Biochemist: The target is the type VII secretion protein EccE from Mycolicibacterium.

Target sequence: MALPLFGPQIRRVEIAGTLHLAQQVVLRSLALGARVLVHTRRPAFWRDMVDVVGRHDLLWVADFNRRALQAGSERNYTVEMFDGVPEQSVRVGVTAMVVAPPNTPASEQADVVLDLISLERDTVKVSTQAGSAVVTMVATDEEMRYLRASANCTD

Starting minibinder: LSKRKYPYGADKELLEKLEKAVDEGNVLLRRTFETKNGDILEYIIVEADGEIYSYMPKAKRRR

Computed backbone of the complex, before any changes:
């Protein structure tokens, strides 16, 4: 089963999980060619990830300087993530990724739902209209270099 | 509260199983991603023992 997390036909992904899962999803999305803008109430965690990944052409944290980002080259992002902040309307062709606490019920608007079902085993249920699958999201030591700020987050 | 005693890290036994499954061609997805300093990570989705795993090992020449 493919994991179609973004693209023209994917308007909305809902992630019921932790900050760590959200950052794992972002890192994996970058590997799939996503360019991600993150809106968050916990920007220090995301700025750490931006710094250690070091790809300022692919991953950004929104701040009070949002207008400059939207007016410039930042119009080419393909994903907007909303982590603990109200979701904003996204333009056509951009995937909204909404992060909610673990066990948050999926809305009817979600095209893809990622449910964290075991923190101990790092298992995630991925659901689409076509069906669901359980995936173990194994965190390697190499990956943890990029995710260390969220490693102990329970929210 | 977190149920995890320590944050993250796969044990060697699991990683050896996943690498074996990749070597046997049980790969569902493989992509690469370059971070700063030219480090390359792979994004791999692999099937092992009837289960689906997603992991991101460092992409070095395998042999």
């Amino acid at each position: 089963m493919a994991l179609p997390l973004f693209g023209p036909q994917i308007r909305r992904v809902e992630i019921a999980g932790t900050l760590h899962l959200a950052q794992q999803v972002v890192l994996r999305s970058l590997a799939l060619g996503a360019r991600v803008l993150v809106h968050t109430r916990r920007p220090a965690f995301w700025r750490d990830m931006v710094d250690v990944v070091g790809r300022h052409d692919l991953l950004w944290v929104a701040d009070f300087n949002r207008r400059a980002l939207q007016a410039g080259s930042e119009r080419n992002y393909t994903v907007e993530m909303f982590d603990g902040v109200p979701e904003q309307s996204v333009r056509v062709g951009v995937t909204a990724m909404v992060v909610a606490p673990p066990n948050t019920p999926a809305s009817e608007q979600a095209d893809v739902v990622l449910d964290l079902i075991s923190l101990e085993r790092d298992t995630v249920k991925v659901s689409t209209q076509a069906g669901s699958a359980v995936v173990t999201m194994v965190a390697t030591d190499e990956e943890m270099r990029y995710l260390r700020a969220s490693a102990n987050c329970t929210d | 509260l977190s149920k995890r005693k320590y944050p993250y890290g796969a044990d060697k036994e699991l990683l050896e199983k996943l690498e074996k499954a990749v070597d046997e061609g049980n790969v569902l997805l493989r992509r690469t991603f370059e971070t700063k300093n030219g480090d390359i990570l792979e994004y791999i989705i692999v099937e092992a023992d009837g289960e689906i795993y997603s992991y991101m090992p460092k992409a070095k020449r395998r042999r």

Structural biologist: All the structures and binding changes here come from a computational model, and none is measured.

Biochemist: What does I45E, in the binder's second strand, do?

Structural biologist: It is predicted to improve binding. Ile45 has no lasting contact with the target, whereas glutamate lies against the target's Met1 and Ala2 and hydrogen-bonds to the Ala2 backbone. The binder's Leu29 and Ile52 also reach this segment, although its Tyr43 loses the target's Ala31. A carboxylate can accept hydrogen bonds from exposed backbone, which probably helps secure the loop. This variant becomes the working design.

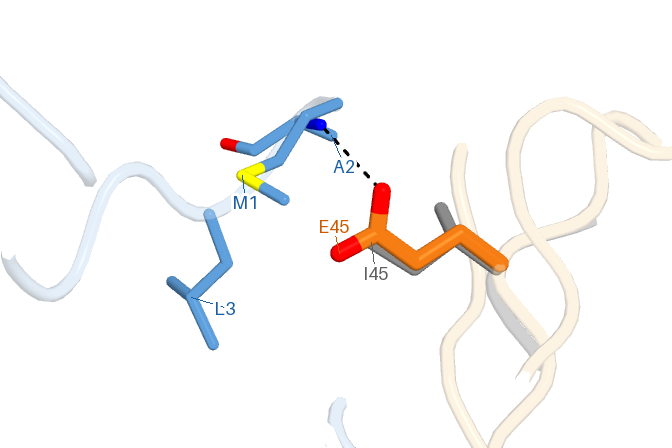
I45E beside the target's Met1, Ala2 and Leu3, with the old side chain gray, the new one orange and target residues blue. Dashes in these pictures mark polar contacts in a single prediction; some don't hold up in repeat predictions, and the text doesn't count them.

Biochemist: And Y55W, in the third strand?

Structural biologist: Predicted binding is greatly reduced, so Tyr55 stays. Both rings rest on the target's Val138 and Thr140, but with tryptophan the binder loses a backbone hydrogen bond from Gly9 to the target's Asp141, and Glu45 comes off Met1. The larger ring may fit poorly, though the contacts hardly explain so large a drop.

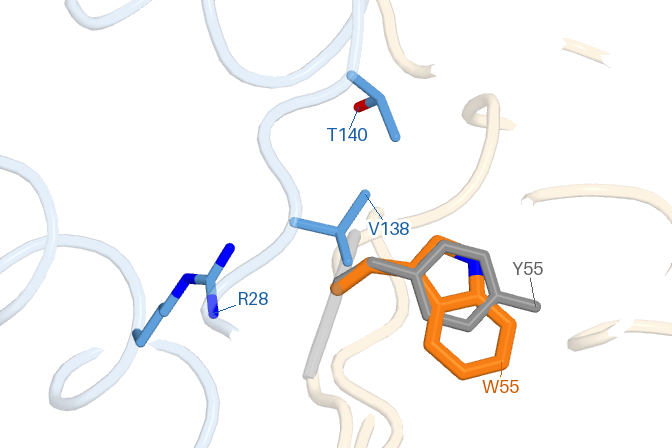
Y55W with the target's Arg28, Val138 and Thr140.

Biochemist: What about A10S, in the loop before the first helix?

Structural biologist: That is predicted to be neutral, and is not kept. Neither residue holds a steady target contact here, so the added hydroxyl has no evident partner. The binder's Lys36 loses a hydrogen bond to the target's Asp51 backbone, apparently at little cost.

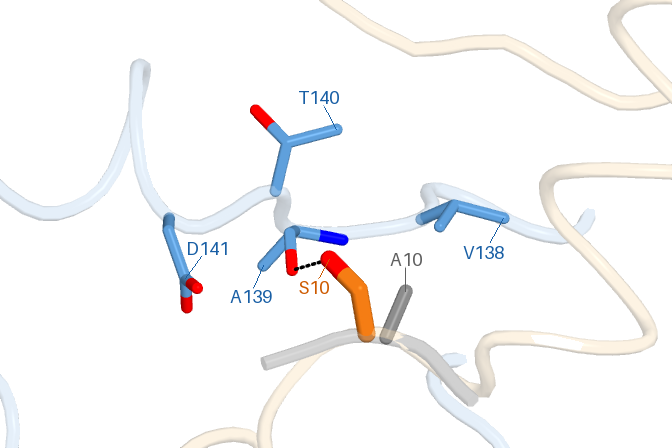
A10S with the target's Val138, Ala139, Thr140 and Asp141.

Biochemist: How does L15N, within that helix, fare?

Structural biologist: It is predicted to impair binding, so leucine remains. Leu15 only grazes the target's Thr140, and asparagine makes no stable contact. The binder's Tyr6 gains the target's Ala139, while the bond from Gly9 to Asp141 disappears. Asparagine is less hydrophobic and a poorer helix former, so the cost may lie in the binder's own fold.

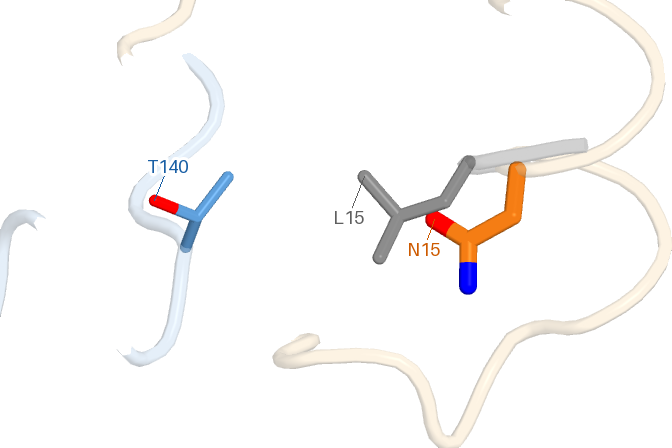
L15N with the target's Thr140.

Biochemist: What happens with Y6L, in the binder's opening loop?

Structural biologist: Predicted binding is unchanged. Tyrosine sits against the target's Met144, while leucine just brushes Leu119. The binder's Gly9 and Leu29 also lose their contacts with Asp141 and Met1. These all seem dispensable, but with nothing gained, Tyr6 stays.

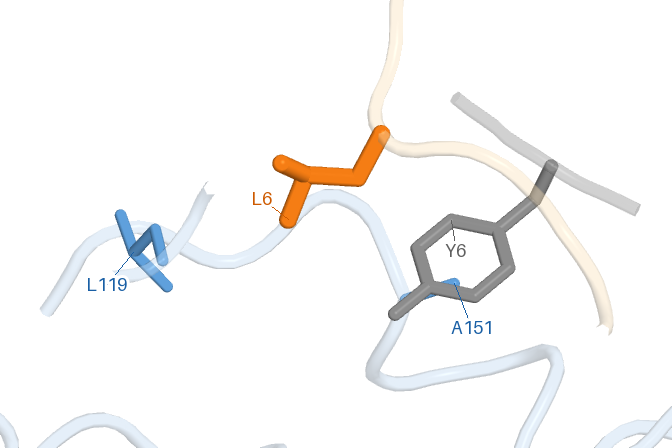
Y6L near the target's Leu119 and Ala151, with the old binder laid onto the new pose.

Biochemist: And T35P, in the loop after the first strand?

Structural biologist: This mutation is predicted to be beneficial. Threonine both packs against and hydrogen-bonds to the target's Tyr146, and proline keeps only the packing. The binder's Ala10 gains a backbone bond with the target's Ala139, and its Phe33 trades Leu58 for Leu27, while the bonds to Asp141 and Asp51 go. Proline restricts the backbone, so it may hold the loop in a suitable shape while offering Tyr146 a nonpolar ring. The working design now carries I45E+T35P.

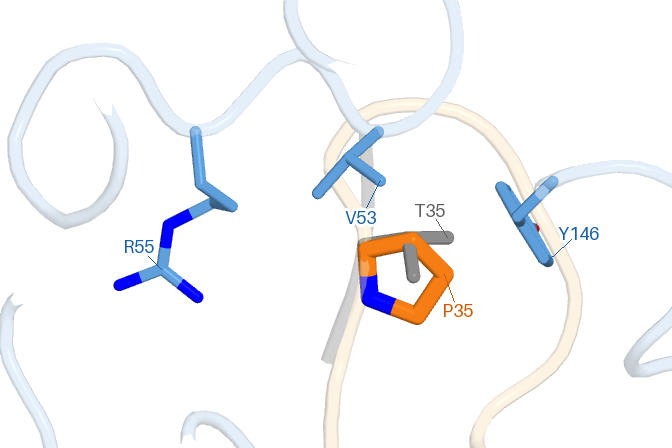
T35P with the target's Val53, Arg55 and Tyr146.

Biochemist: What does Y8N do in the opening loop?

Structural biologist: It leaves predicted binding unchanged, and is set aside. In the working design, Tyr8 only skims the target around Leu119, Met144 and Ala151, and asparagine touches Asp141 just as lightly. The ring appears to contribute little.

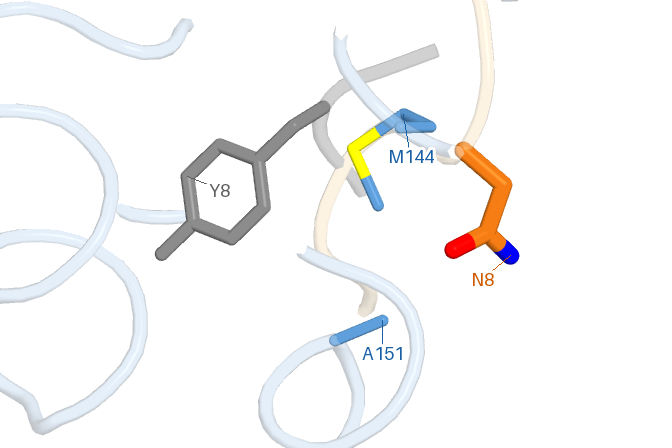
Y8N near the target's Met144 and Ala151, with the old binder laid onto the new pose.

Biochemist: What about Y55Q?

Structural biologist: It is predicted to be strongly deleterious, and is dropped. Tyrosine covers the target's Val138 and Thr140, but the glutamine variant has no reliable predicted pose, so its contacts are uncertain. A flexible polar chain may be a poor substitute for a flat ring.

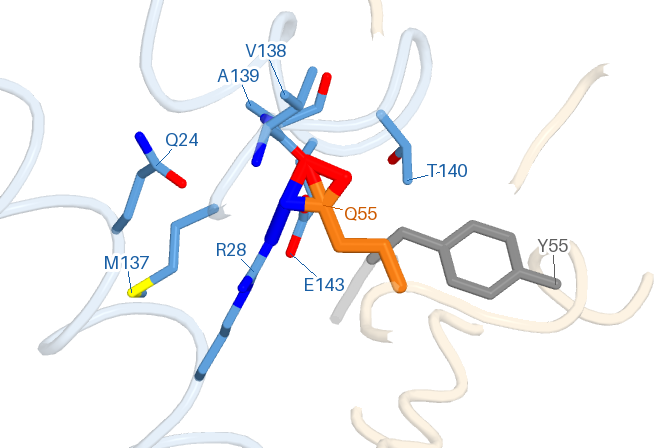
Y55Q with the target's Gln24, Arg28, Met137 through Thr140, and Glu143.

Biochemist: How does P35L compare with the working design?

Structural biologist: Predicted binding is reduced, so proline stays. Leucine leans on the target's Tyr146 as proline does, and the contacts alone do not explain the difference. That fits the idea that backbone restraint matters beyond nonpolar contact.

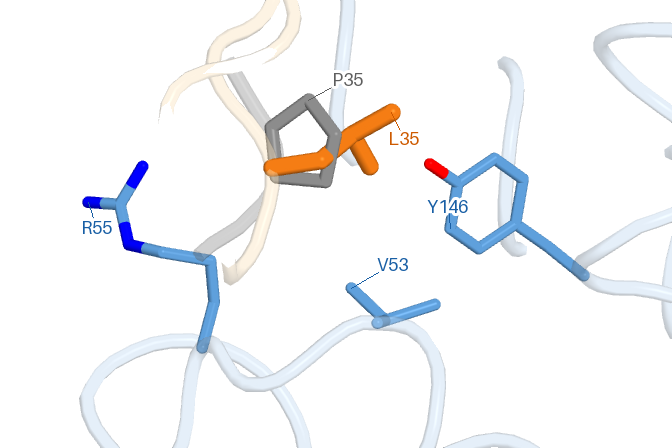
P35L with the target's Val53, Arg55 and Tyr146.

Biochemist: And P35N?

Structural biologist: That is also predicted to impair binding, and is not adopted. Asparagine keeps the packing on the target's Tyr146, hydrogen-bonds to it and reaches Val53, while the binder's Phe33 gains Tyr146 too. Threonine and asparagine both offer that hydrogen bond yet trail proline, suggesting that loop shape counts for more.

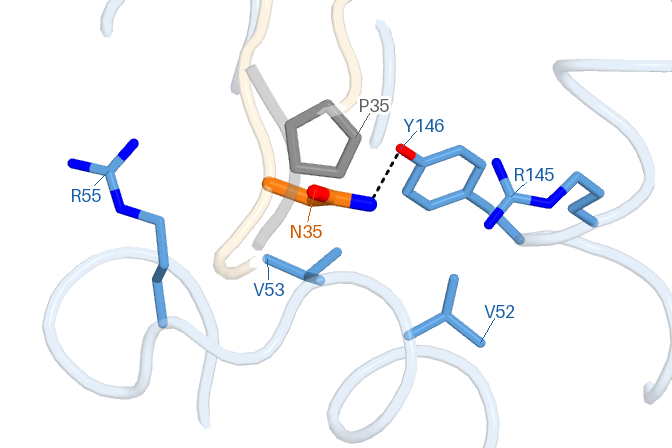
P35N with the target's Val52, Val53, Arg55, Arg145 and Tyr146.

Biochemist: What is the effect of Y55S?

Structural biologist: Predicted binding is sharply reduced, and tyrosine is retained. Serine still touches the target's Val138 and hydrogen-bonds to its backbone, but no longer reaches Thr140. New contacts from the binder's Tyr53 to Val138 and its Met56 backbone to Glu143 do not compensate. Serine is probably too small to cover this surface.

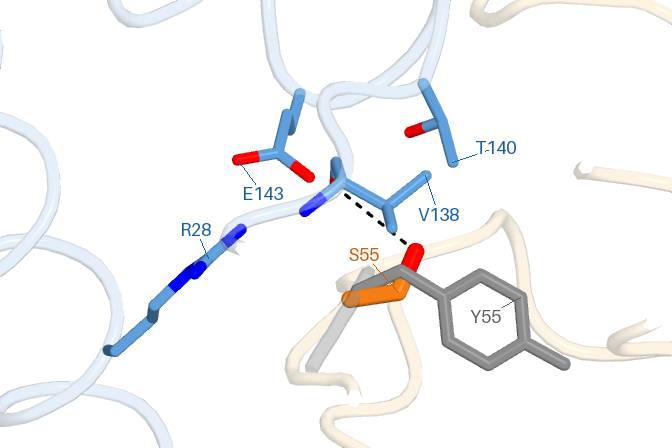
Y55S with the target's Arg28, Val138, Thr140 and Glu143.

Biochemist: What about L41R, in the second strand?

Structural biologist: It is predicted to be deleterious, so Leu41 stays. Leucine packs against the target's Glu142 and Tyr146. Arginine exchanges that packing for a salt bridge with Glu142, but comes close to the target's positively charged Arg145. Elsewhere, the binder's Asp39 and Tyr53 gain contacts, while Tyr6, Ala10 and Phe33 lose some. Repulsion and lost packing plausibly outweigh the salt bridge.

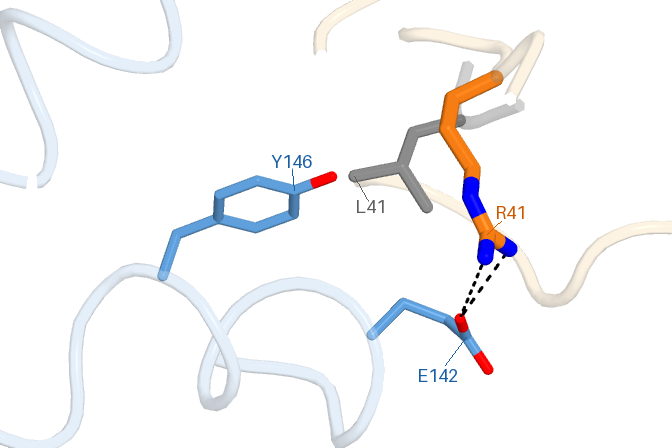
L41R with the target's Glu142 and Tyr146.

Biochemist: And Y55F?

Structural biologist: Predicted binding is essentially unchanged, and the working design keeps tyrosine. Phenylalanine rests on the target's Val138 and Thr140 in the same way, so the hydroxyl seems unnecessary. Taken with tryptophan, glutamine and serine, this suggests that the site wants a single six-membered aromatic ring.

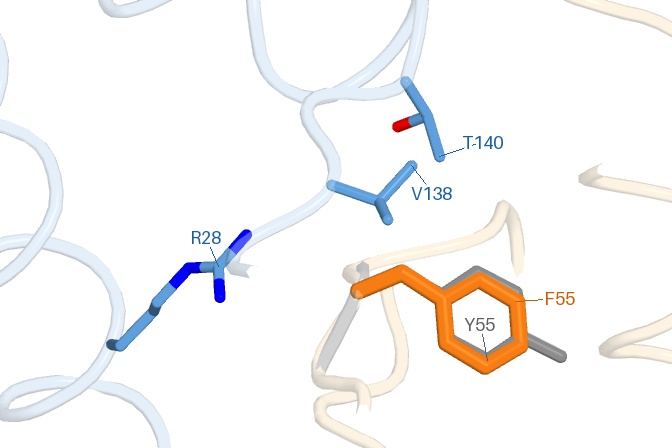
Y55F with the target's Arg28, Val138 and Thr140.

Biochemist: Does R4K, near the binder's N-terminus, change anything?

Structural biologist: It is predicted to be neutral, and is left out. Arginine has only a glancing contact with the target's Glu120, and lysine with Asn152. The charge is preserved, and neither side chain seems to anchor anything.

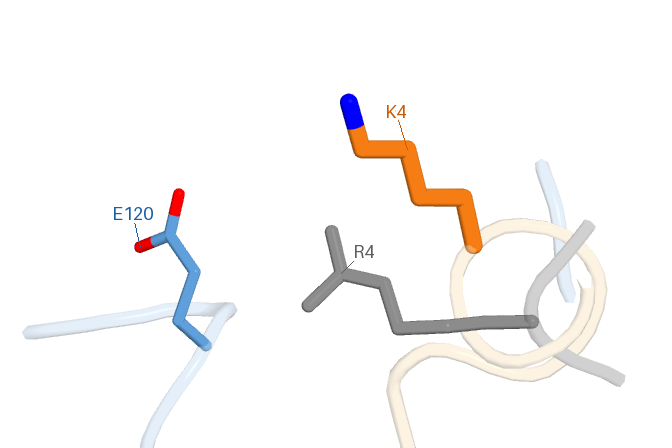
R4K with the target's Glu120.

Biochemist: How about G9S, further along that loop?

Structural biologist: Predicted binding stays about level, so glycine remains. Gly9 lightly touches the target's Ala139, whereas serine hydrogen-bonds to Asp141, and the binder's Tyr6 loses Ala151. A new hydrogen bond may bring little when both partners could bond to water instead.

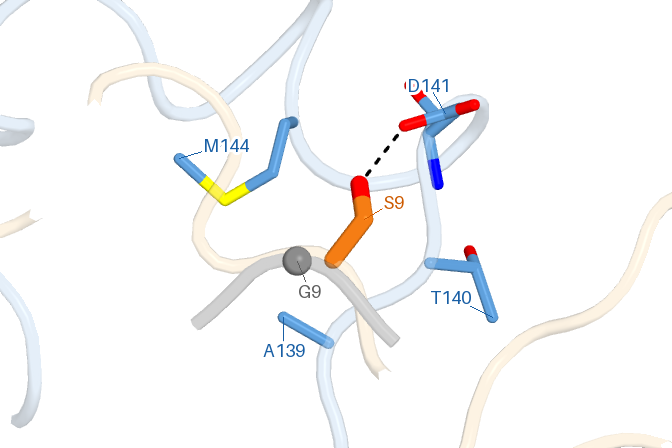
G9S with the target's Ala139, Thr140, Asp141 and Met144.

Biochemist: What does T32R do in the first strand?

Structural biologist: The mutation is predicted to be neutral, and is not carried forward. Threonine and arginine alike scarcely reach the target's Ala31, although the binder's neighboring Arg31 gains a contact with the target's Leu32. Position 32 seems to lie mostly outside the interface.

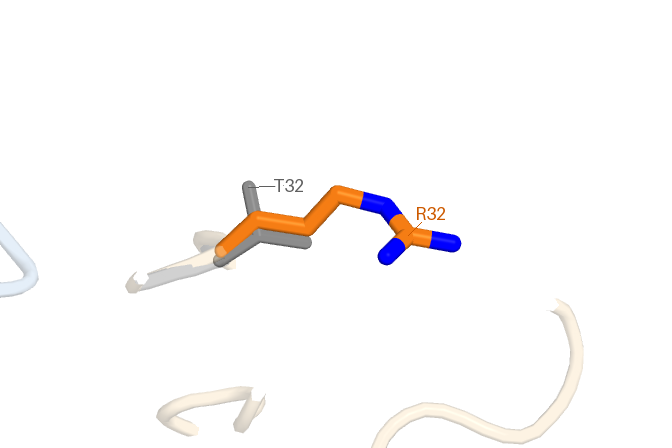
T32R, with no target residue close enough to be drawn.

Biochemist: And N37E, in the loop that follows?

Structural biologist: There is no real change in predicted binding, so Asn37 stays. Asparagine grazes the target's Arg145, but glutamate forms no lasting contact despite its complementary charge. The binder's Phe33 and Lys36 both leave the target's Val53, Phe33 swaps Leu27 for Leu58, and Lys36 and Asp39 engage Tyr146. These shifts appear to cancel.

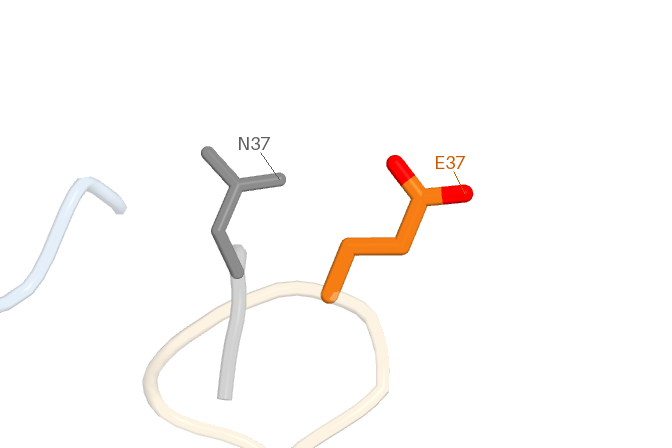
N37E, with no target residue close enough to be drawn.

Biochemist: What happens with L29W, in the first strand?

Structural biologist: It is predicted to impair binding, and leucine is kept. Leu29 touches the target's Met1, and tryptophan reaches both Met1 and Leu32. The binder's Tyr53 gains Val138, while its Tyr6 loses Ala151. These contacts offer no clear explanation, though the bulky ring may be hard to accommodate.

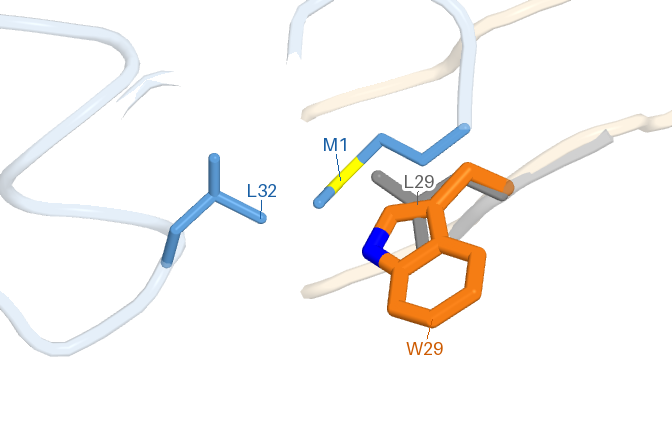
L29W with the target's Met1 and Leu32.

Biochemist: What about I52F, in the third strand?

Structural biologist: Predicted binding is unchanged, so isoleucine stays. Both residues pack against the target's Val135 and pair with the Thr136 backbone, but phenylalanine touches Ala133 in place of Ala2. The binder's Glu45 loses its hydrogen bond to Ala2 and packs on Leu3, while Tyr6 and Ala10 lose contacts. Either hydrophobic side chain seems acceptable with the strand pairing intact.

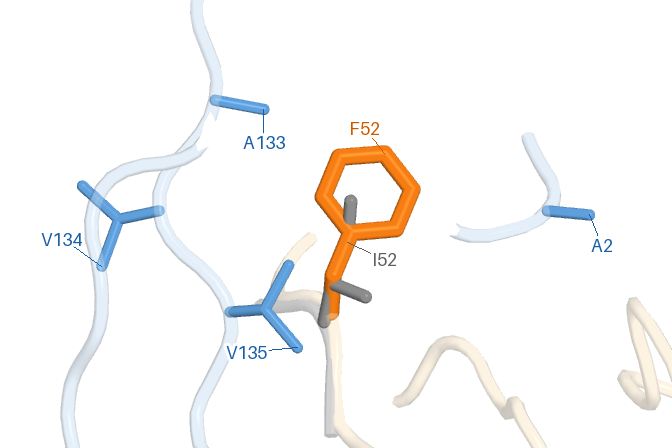
I52F with the target's Ala2, Ala133, Val134 and Val135.

Biochemist: Which design is best overall?

Structural biologist: The one carrying I45E+T35P. Its predicted binding is greatly improved over the start, and its interface is modelled with confidence.

Final sequence: LSKRKYPYGADKELLEKLEKAVDEGNVLLRRTFEPKNGDILEYIEVEADGEIYSYMPKAKRRR

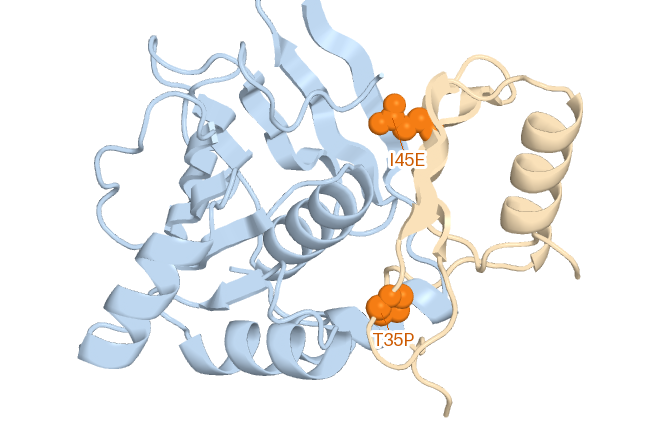
The whole final complex, with the target pale blue, the binder pale orange and the side chains that differ from the start as orange spheres.

Biochemist: So what does this target want from a binder?

Structural biologist: The predicted interface centers on the binder's third strand, where Ile52 and Ser54 pair with the backbone of the target's Thr136 and Val138. Ser54 also hydrogen-bonds to the target's Arg28. The binder's Phe33, Tyr43 and Met56 cover the target helix from Leu27 to Leu32, while its Leu14 and Leu18 meet Val138. Of these binder positions only 52 is varied, and it accepts isoleucine or phenylalanine.

The predictions favor tyrosine or phenylalanine at binder position 55, over the target's Val138 and Thr140. They favor glutamate at 45, bonding to the backbone near the target's N-terminus, and proline at 35, against Tyr146. Leucine is preferred to the alternatives tried at 15, 29 and 41, while the substitutions at 4, 6, 8, 9, 10, 32 and 37 make little difference.

Above all, the predictions argue against a bulkier ring or a nonaromatic polar side chain at 55. They also discourage replacing Pro35, or placing asparagine at 15, tryptophan at 29, or arginine at 41 beside the target's Arg145. An extra hydrogen bond or salt bridge does not reliably improve predicted binding when it seems to cost packing or loop shape.